# A nanobody against the helical face of a DUF3572 protein

An arginine projects from one helix of the target, a DUF3572 domain-containing protein from Kiloniellaceae. Its side chain is chemically versatile, with a hydrocarbon stem and a flat, positively charged tip that donates hydrogen bonds.

Target sequence: MISEKEQAEQLAASALSWIAQDPDRLGRFLAICGVGPAEIRERVGDPAFMGGILDFLLAHEPDLIEFAEWAGVEPSFPMQIRPALPGGEDYHYS

Starting nanobody (VHH): QVQLVESGGGLVQPGGSLRLSCAASGFPRKPIVMAWFRQAPGKEREGVSWLYTYDGETTYVDSVKDRFTISRHNANNTVYLQMNMLKPEDTAIYYCAASTSILATREPSDYDYWGQGTQVTVSS

The two are predicted to dock like this:
Amino acid sequence: MISEKEQAEQLAASALSWIAQDPDRLGRFLAICGVGPAEIRERVGDPAFMGGILDFLLAHEPDLIEFAEWAGVEPSFPMQIRPALPGGEDYHYS
Amino acid sequence: QVQLVESGGGLVQPGGSLRLSCAASGFPRKPIVMAWFRQAPGKEREGVSWLYTYDGETTYVDSVKDRFTISRHNANNTVYLQMNMLKPEDTAIYYCAASTSILATREPSDYDYWGQGTQVTVSS
């Protein structure tokens, strides 16, 4: 269903909105992605960038748990939906 | 309760200046973007200026670039619009707007929170 990809994109956008509310968290995200803050507005339509937002959450469990509480989703949901965005097939690489 | 309250409008001569203020309160989540829109008589509401809270970036439509400056007070949700070199075509009701979504564009439909507006009239 197109709803899985759409759900993943909506979740990633929600996550970035949450990340952007904390200057330290946003700074870490941007440093990892190698982009500046102005590039966010250009990149939010790009599914690969959105996958990178979910990867940021999945790499740091305390952030993931806090975001899940903030968003009202199960903490397992970002991992479950990650494959719907580019680069999410990497479970066979790890 | 989310509230946006504009002030500072009025009547001014061409070439004059006004400073609009927008006091924002009651947001459970901080806005991602704060913006000014305006609506002239008989026209559609149009964007004027945007301030992105996460990086402080400001943008403007071409017709007001170099004449208007959007800014905010440090540590709170008060946003200003300094309007210099005012022209009769700047006459409009000016609205403060805000969105908590990173996906908000310049389109009015992307903004969930609006003030009631303040009238700016540029006339001799």
């Amino acid at each position: 269903m197109i709803s899985e990809k759409e759900q993943a994109e909506q979740l990633a956008a929600s996550a970035l909105s949450w990340i952007a509310q904390d200057p330290d968290r946003l700074g870490r995200f941007l440093a990892i992605c190698g982009v500046g803050p102005a590039e966010i507005r250009e990149r939010v339509g790009d599914p690969a960038f959105m996958g990178g937002i979910l990867d940021f959450l999945l790499a740091h469990e305390p952030d993931l748990i806090e975001f899940a509480e903030w968003a009202g989703v199960e903490p397992s949901f970002p991992m479950q939906i990650r494959p719907a965005l580019p680069g999410g097939e990497d479970y066979h690489y790890s | 309760q989310v509230q946006l309250v504009e002030s500072g409008g009025g009547l001014v001569q061409p070439g004059g200046s006004l400073r609009l203020s927008c006091a924002a309160s009651g947001f459970p989540r901080k806005p991602i973007v704060m913006a000014w829109f305006r609506q002239a008589p008989g026209k559609e509401r149009e964007g004027v200026s945007w301030l992105y809270t996460y990086d402080g970036e400001t943008t403007y439509v071409d017709s007001v670039k170099d004449r208007f400056t959007i800014s905010r007070h440090n540590a709170n949700n008060t946003v200003y619009l300094q309007m210099n070199m005012l022209k009769p075509e700047d006459t409009a009701i000016y609205y403060c707007a805000a969105s908590t979504s990173i996906l908000a564009t310049r389109e009015p439909s992307d903004y969930d929170y609006w003030g009631q507006g303040t009238q700016v009239t540029v006339s001799s």

Residues are numbered sequentially along each chain, not by an antibody scheme. Every substitution is in the binder, and each trial builds on and is compared with the best design so far. All structures and effects on binding are computed estimates, and none has been measured.

## The three binding loops

Trial 1 makes p.Arg29Thr + p.Tyr52Lys, which is predicted to destabilize the complex. The pair removes a positive charge from CDR1 and puts one in place of a ring in CDR2. Neither the starting design nor the variant docks convincingly, so contacts cannot explain the result.

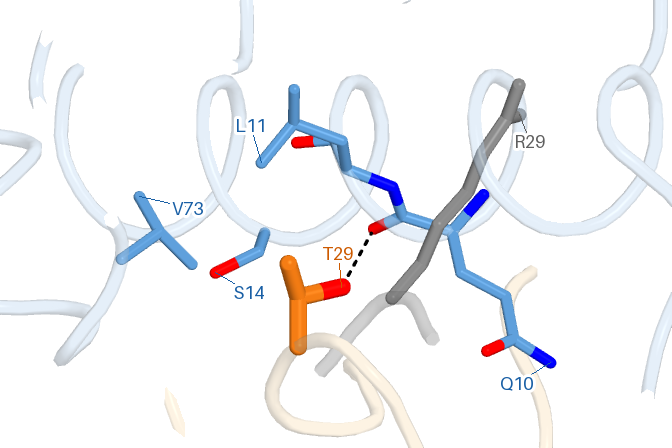
The p.Arg29Thr site, with the old binder laid onto the new pose, shows the old side chain in gray, the new one in orange, and target Gln10, Leu11, Ser14 and Val73 in blue. Only one of the repeated predictions is pictured each time, with dashes for its possible hydrogen bonds; only those that persist from model to model count as bonds in the text.

In trial 2, p.Tyr54Trp + p.Leu103Ile appears to impair modelled binding. A CDR2 ring grows larger, and a CDR3 side chain moves its branch closer to the backbone. The binder's placement remains uncertain, and the two effects cannot be separated.

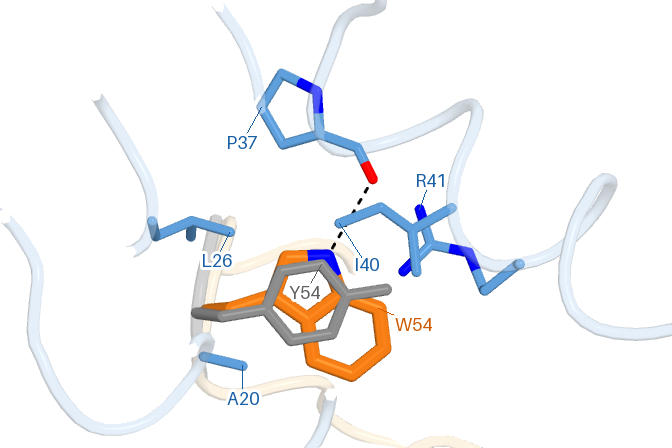
The p.Tyr54Trp site with target Ala20, Leu26, Pro37, Ile40 and Arg41.

For trial 3, p.Tyr54Asp + p.Asp55Leu, the predicted change in binding is a decrease. CDR2 loses a ring, gains a leucine and shifts its negative charge by one position. Again there are no dependable contacts to interpret, and the starting design stands.

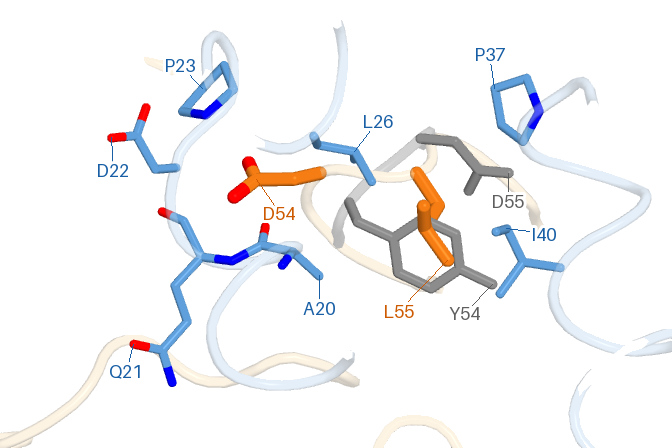
The p.Tyr54Asp + p.Asp55Leu sites with target residues including Ala20, Asp22, Leu26, Pro37 and Ile40.

Trial 4 makes p.Arg29Asn, which is predicted to stabilize the complex. Where the arginine design has no reliable placement, Asn29 in CDR1 rests against target Trp70 and hydrogen bonds to it. A short, neutral amide plausibly suits this indole better than a long, charged chain does.

The variant becomes the best design so far, and its interface can now be read. CDR2 gathers around target Arg41, while CDR3 meets a largely nonpolar patch that includes target Ala13, Leu16, Ile40 and Val44.

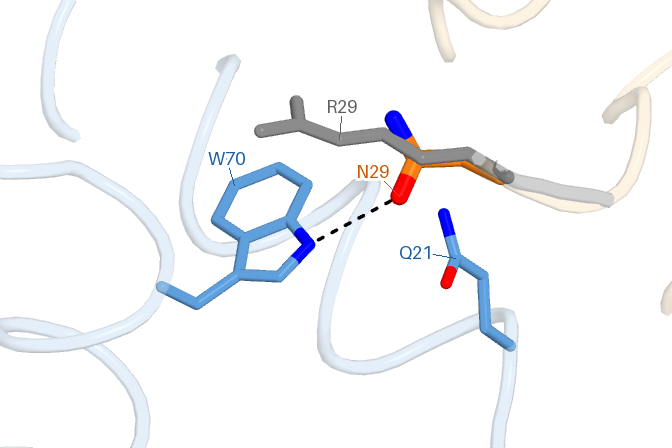
The p.Arg29Asn site with target Gln21 and Trp70.

## Binder position 52 and the CDR3 tip

In trial 5, p.Tyr52Asp + p.Ile102Leu appears to impair modelled binding severely. Beforehand, binder Tyr52 lies against target Arg41. Binder Ile102 nestles among target Ala13, Leu16, Ser17, Ile40 and Val44, and its backbone hydrogen bonds to that serine. With both replaced, the binder has no well-defined position, and this trial alone cannot apportion the loss.

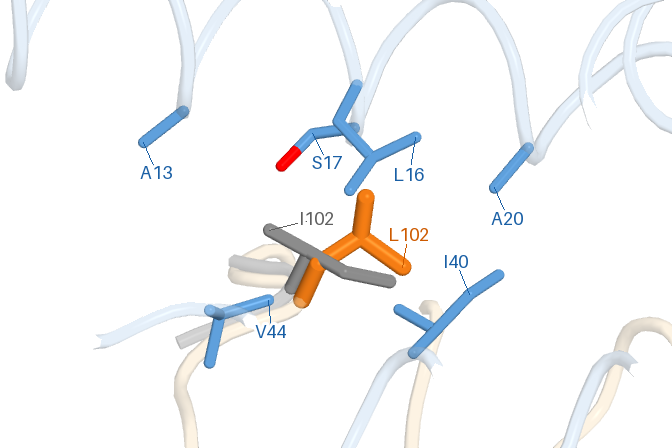
The p.Ile102Leu site, with the variant laid onto the earlier design's pose, among target Ala13, Leu16, Ser17, Ala20, Ile40 and Val44.

For trial 6, p.Tyr52Asp alone, the computed change in binding is a decrease. Aspartate might seem a natural partner for target Arg41, yet the tyrosine's packing gives way to an uncertain pose. A broad ring probably serves better here than a short, oppositely charged group. The loss is milder than in trial 5, suggesting that the leucine there adds its own cost.

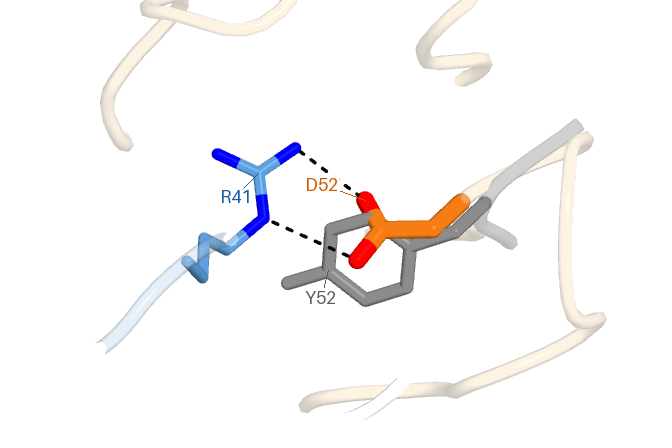
The p.Tyr52Asp site with target Arg41.

Trial 7 makes p.Tyr52Leu + p.Leu103Ile, which is predicted to destabilize the complex greatly. Binder Tyr52 had met target Arg41, and binder Leu103 had covered target Ala13 and Val44. Both replacements are hydrophobic, but no credible docking survives. Nonpolar character alone seems insufficient at one or both positions.

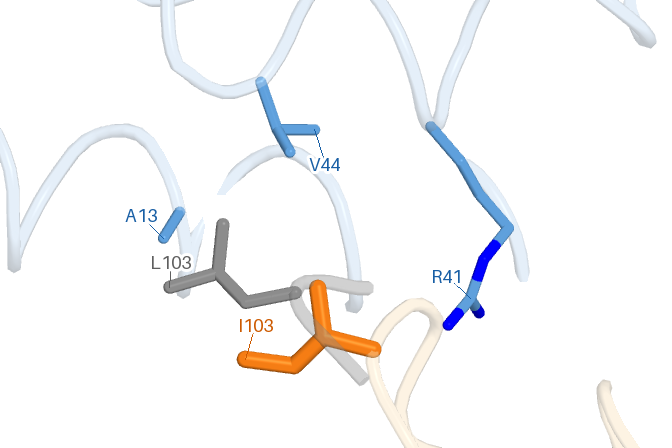
The p.Leu103Ile site with target Ala13, Arg41 and Val44.

In trial 8, p.Ser101Trp appears to weaken predicted binding. Binder Ser101 only grazes target Ser17, which might suggest room for a larger contact. With tryptophan, however, the pose becomes unreliable. One reading is that the indole crowds the target helix or disturbs the loop that presents neighboring Ile102.

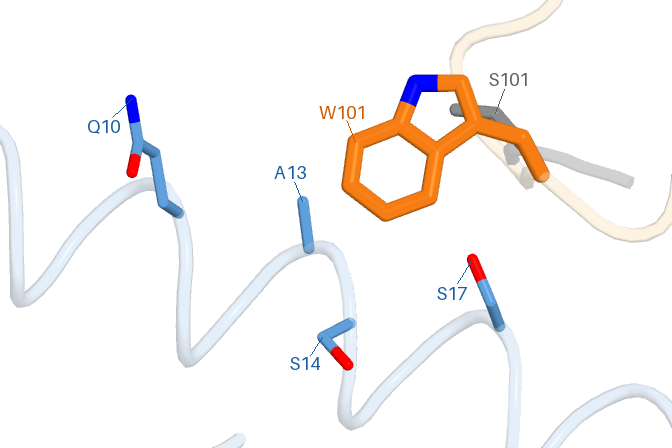
The p.Ser101Trp site with target Gln10, Ala13, Ser14 and Ser17.

## Binder position 54 and the CDR1 edge

For trial 9, p.Lys30Gln + p.Tyr54Met, the predicted change in binding is essentially none. Binder Lys30 had only brushed target Gln21, whereas Gln30 packs against it and forms a hydrogen bond between their backbones. Binder Tyr54 had lain on target Ala20, Leu26, Pro37 and Ile40 while hydrogen bonding to Arg41. Methionine gives up the proline contact and that hydrogen bond, but keeps the other packing and touches the arginine.

Elsewhere, binder Ile32 gains contact with target Ala20 and Gln21, and binder Glu57 forms a salt bridge with target Arg41. Meanwhile, binder Asn29 leaves target Trp70, and binder Ile102 loses target Ile40. The gains and losses seem to cancel, and neither substitution is kept.

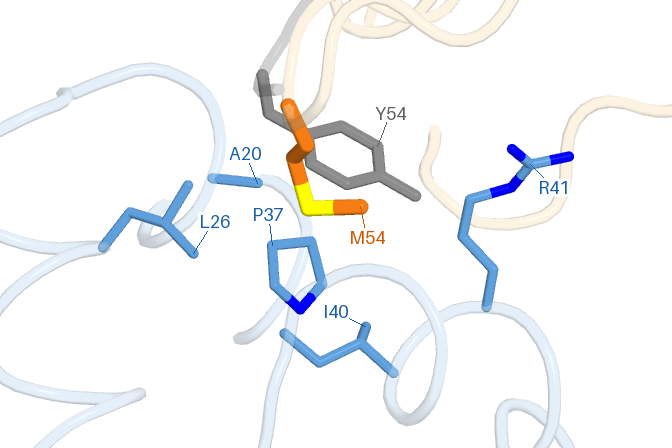
The p.Tyr54Met site with target Ala20, Leu26, Pro37, Ile40 and Arg41.

Trial 10 makes p.Tyr54Leu + p.Ser101Leu, which is expected to destabilize the complex greatly. The binder gives up the tyrosine that spans the nonpolar patch and target Arg41, and adds bulk beside target Ser17. The resulting pose is too uncertain to show what either leucine touches.

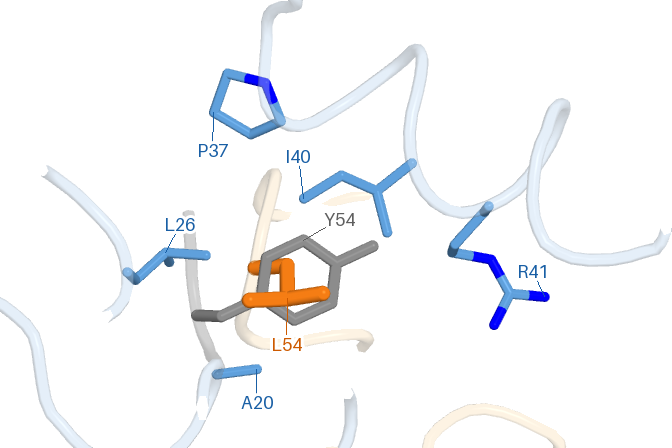
The p.Tyr54Leu site with target Ala20, Leu26, Pro37, Ile40 and Arg41.

In trial 11, p.Asn29Gly + p.Ser101Thr appears to impair computed binding sharply. Glycine removes the side chain that meets target Trp70, while threonine adds a branch near target Ser17. The binder no longer settles in a clear position. Losing the amide is a plausible cause, but the threonine may contribute too.

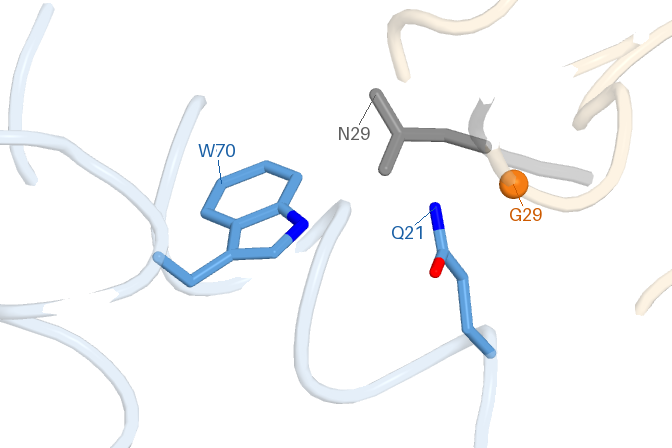
The p.Asn29Gly site with target Gln21 and Trp70.

For trial 12, p.Tyr54Leu alone, the predicted change in binding is a decrease. The tyrosine's broad packing and hydrogen bond to target Arg41 give way to no dependable arrangement. Since methionine is tolerated in trial 9, albeit with a second substitution, the trouble may lie in leucine's shorter, branched shape as well as the missing hydroxyl. The larger loss in trial 10 points to an added penalty from leucine at binder position 101.

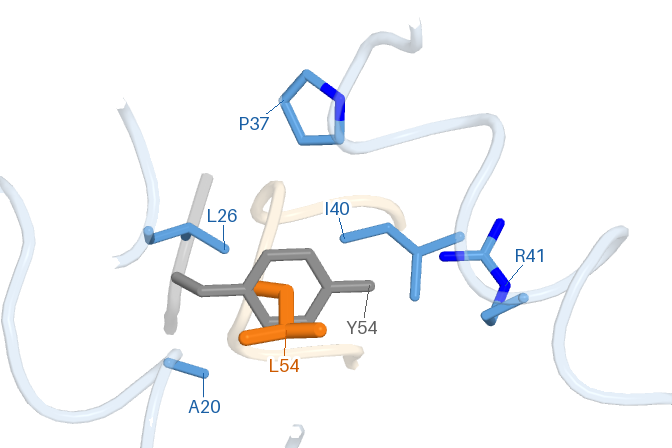
The single substitution p.Tyr54Leu with target Ala20, Leu26, Pro37, Ile40 and Arg41.

## Target Arg41 and the neighboring nonpolar surface

Trial 13 makes p.Tyr52Trp + p.Glu57His, which is predicted to stabilize the complex. Both CDR2 positions pack against target Arg41 before and after, and binder Tyr54 loses its contact with target Ala20, so the contacts alone do not explain the gain. Flat rings often associate well with arginine, and the indole and imidazole may offer it a better surface. Neither can be credited separately, and both join Asn29 in the best design so far.

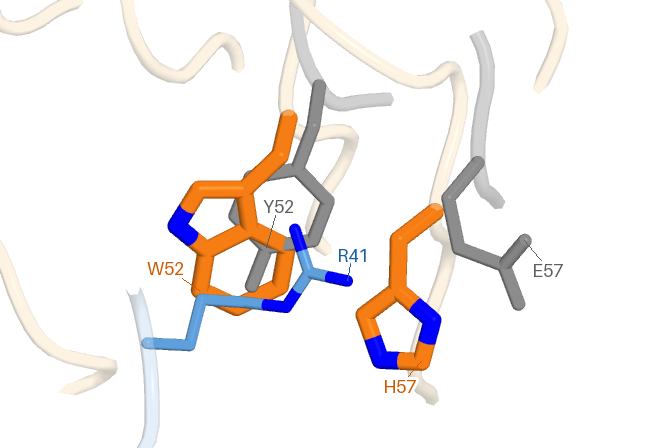
The p.Tyr52Trp + p.Glu57His sites with target Arg41.

In trial 14, p.Ile102Leu appears to impair modelled binding severely. The isoleucine had fitted among target Ala13, Leu16, Ser17, Ile40 and Val44, whereas the leucine variant cannot be placed with confidence. These side chains are isomers that differ in where they branch. The position therefore seems to depend on shape, either for the fit itself or for the loop conformation that lets its backbone bond to target Ser17.

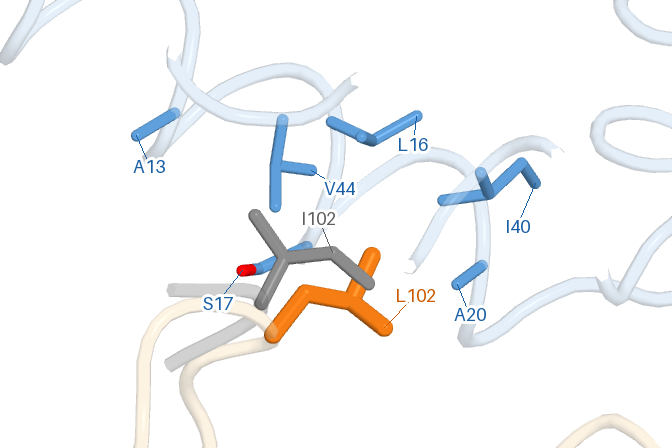
The p.Ile102Leu site with target Ala13, Leu16, Ser17, Ala20, Ile40 and Val44.

For trial 15, p.His57Asp + p.Ile102Trp, the computed change in binding is a large decrease. A carboxylate replaces the ring against target Arg41, and a bulky indole replaces the closely packed isoleucine. No trustworthy pose remains. Overfilling the space at binder position 102 would fit trial 14, although the aspartate's share is unknown.

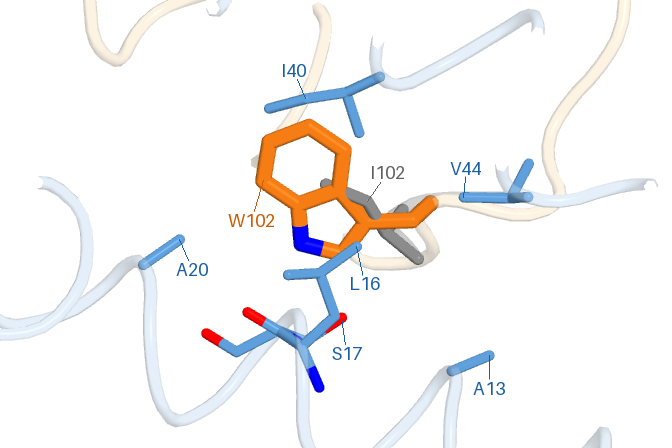
The p.Ile102Trp site with target Ala13, Leu16, Ser17, Ala20, Ile40 and Val44.

Trial 16 makes p.Tyr54Phe + p.Ser101Asn, which is predicted to destabilize the complex greatly. Phenylalanine retains the ring that had rested on target Leu26, Pro37 and Ile40, but has no hydroxyl to offer Arg41. Asparagine enlarges the side chain next to target Ser17. The docking becomes ambiguous, and either change could be responsible.

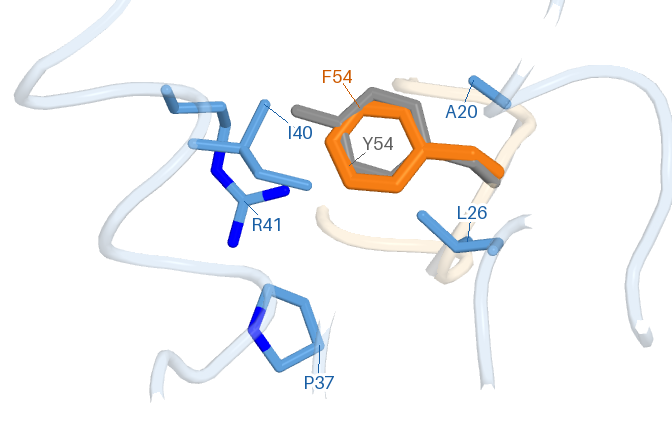
The p.Tyr54Phe site with target Ala20, Leu26, Pro37, Ile40 and Arg41.

## The stretch from target Pro37 to Val44

In trial 17, p.Pro28Thr + p.Thr105Lys appears to improve predicted binding. Position 28 in CDR1 makes no persistent target contact as either proline or threonine. Thr105 in CDR3 likewise makes none, but Lys105 hydrogen bonds to the backbone of target Arg41. The lysine's longer reach is the visible explanation, though an indirect effect of removing the proline cannot be excluded. Both substitutions are carried forward.

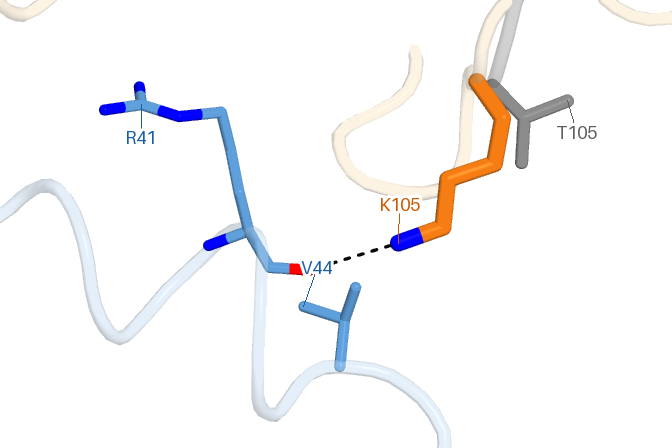
The p.Thr105Lys site with target Arg41 and Val44.

For trial 18, p.His57Trp + p.Ser101Leu, the predicted change in binding is a large decrease. Binder Trp57 still lies against target Arg41, and binder Leu101 skims target Ser17 much as serine does. These similar contacts do not account for the loss. It agrees with earlier hints against enlarging position 101, but the tryptophan may also be at fault.

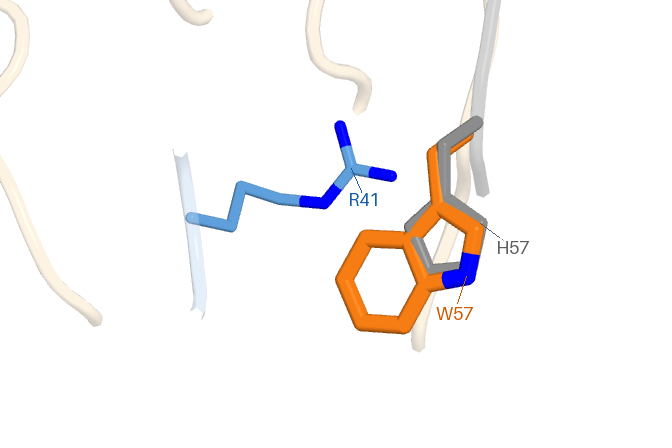
The p.His57Trp site with target Arg41.

Trial 19 makes p.Tyr54Phe + p.Leu103Gly, which is expected to destabilize the complex greatly. Binder Phe54 stays on target Leu26, Pro37 and Ile40. It loses the hydrogen bond to target Arg41 and the contact with target Ala20, which the tyrosine has regained in the best design so far. Binder Leu103 had covered target Ala13 and Val44, whereas glycine scarcely reaches the valine. Both loops thus give up contacts, and both losses may matter.

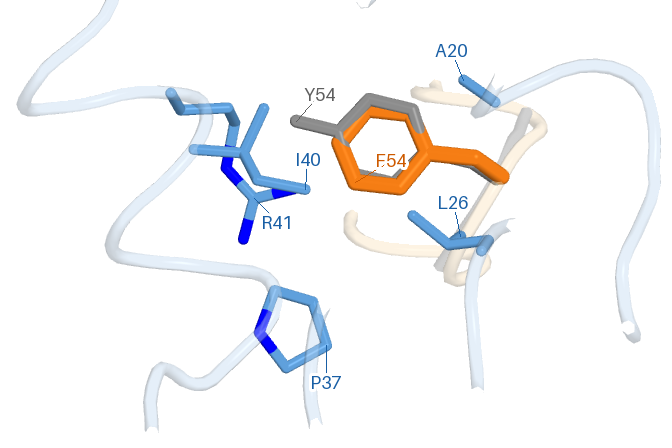
The p.Tyr54Phe site with target Ala20, Leu26, Pro37, Ile40 and Arg41.

## The whole interface

The best design overall comes from trial 17 and carries p.Pro28Thr + p.Arg29Asn + p.Tyr52Trp + p.Glu57His + p.Thr105Lys. It is predicted to bind far better than the starting nanobody, with moderate confidence in the modelled interface.

Final nanobody: QVQLVESGGGLVQPGGSLRLSCAASGFTNKPIVMAWFRQAPGKEREGVSWLWTYDGHTTYVDSVKDRFTISRHNANNTVYLQMNMLKPEDTAIYYCAASTSILAKREPSDYDYWGQGTQVTVSS

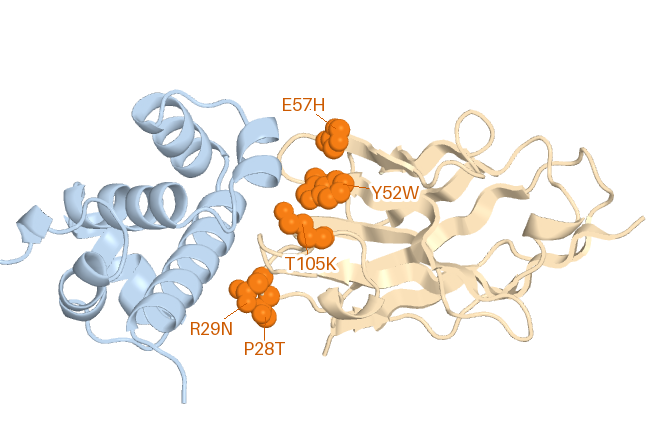
The whole final complex, with the target in pale blue, the binder in pale orange and the side chains that differ from the start as orange spheres.

The predictions favor a binder that surrounds target Arg41 with several kinds of chemistry. Binder Trp52 and His57 lay rings against it, Tyr54 supplies a hydrogen bond, Asp55 forms a salt bridge, and Lys105 reaches its backbone. Tyrosine suits position 54 because it also appears to cover target Ala20, Leu26, Pro37 and Ile40, although methionine is tolerated in one pairing.

On the adjoining nonpolar surface, the predictions favor isoleucine specifically at binder position 102, flanked by a small serine at 101 and a leucine at 103. In CDR1 they favor the compact amide of Asn29 against target Trp70.

The clearest things to avoid, each tested alone, are aspartate at binder position 52, leucine at 54 or 102, and tryptophan at 101. Paired trials also caution, less directly, against other enlargements at 101, removal of the hydroxyl at 54, and replacement of Leu103. Across this site, the predictions favor side chains of fitting shape over those that merely supply an opposite charge or similar hydrophobicity.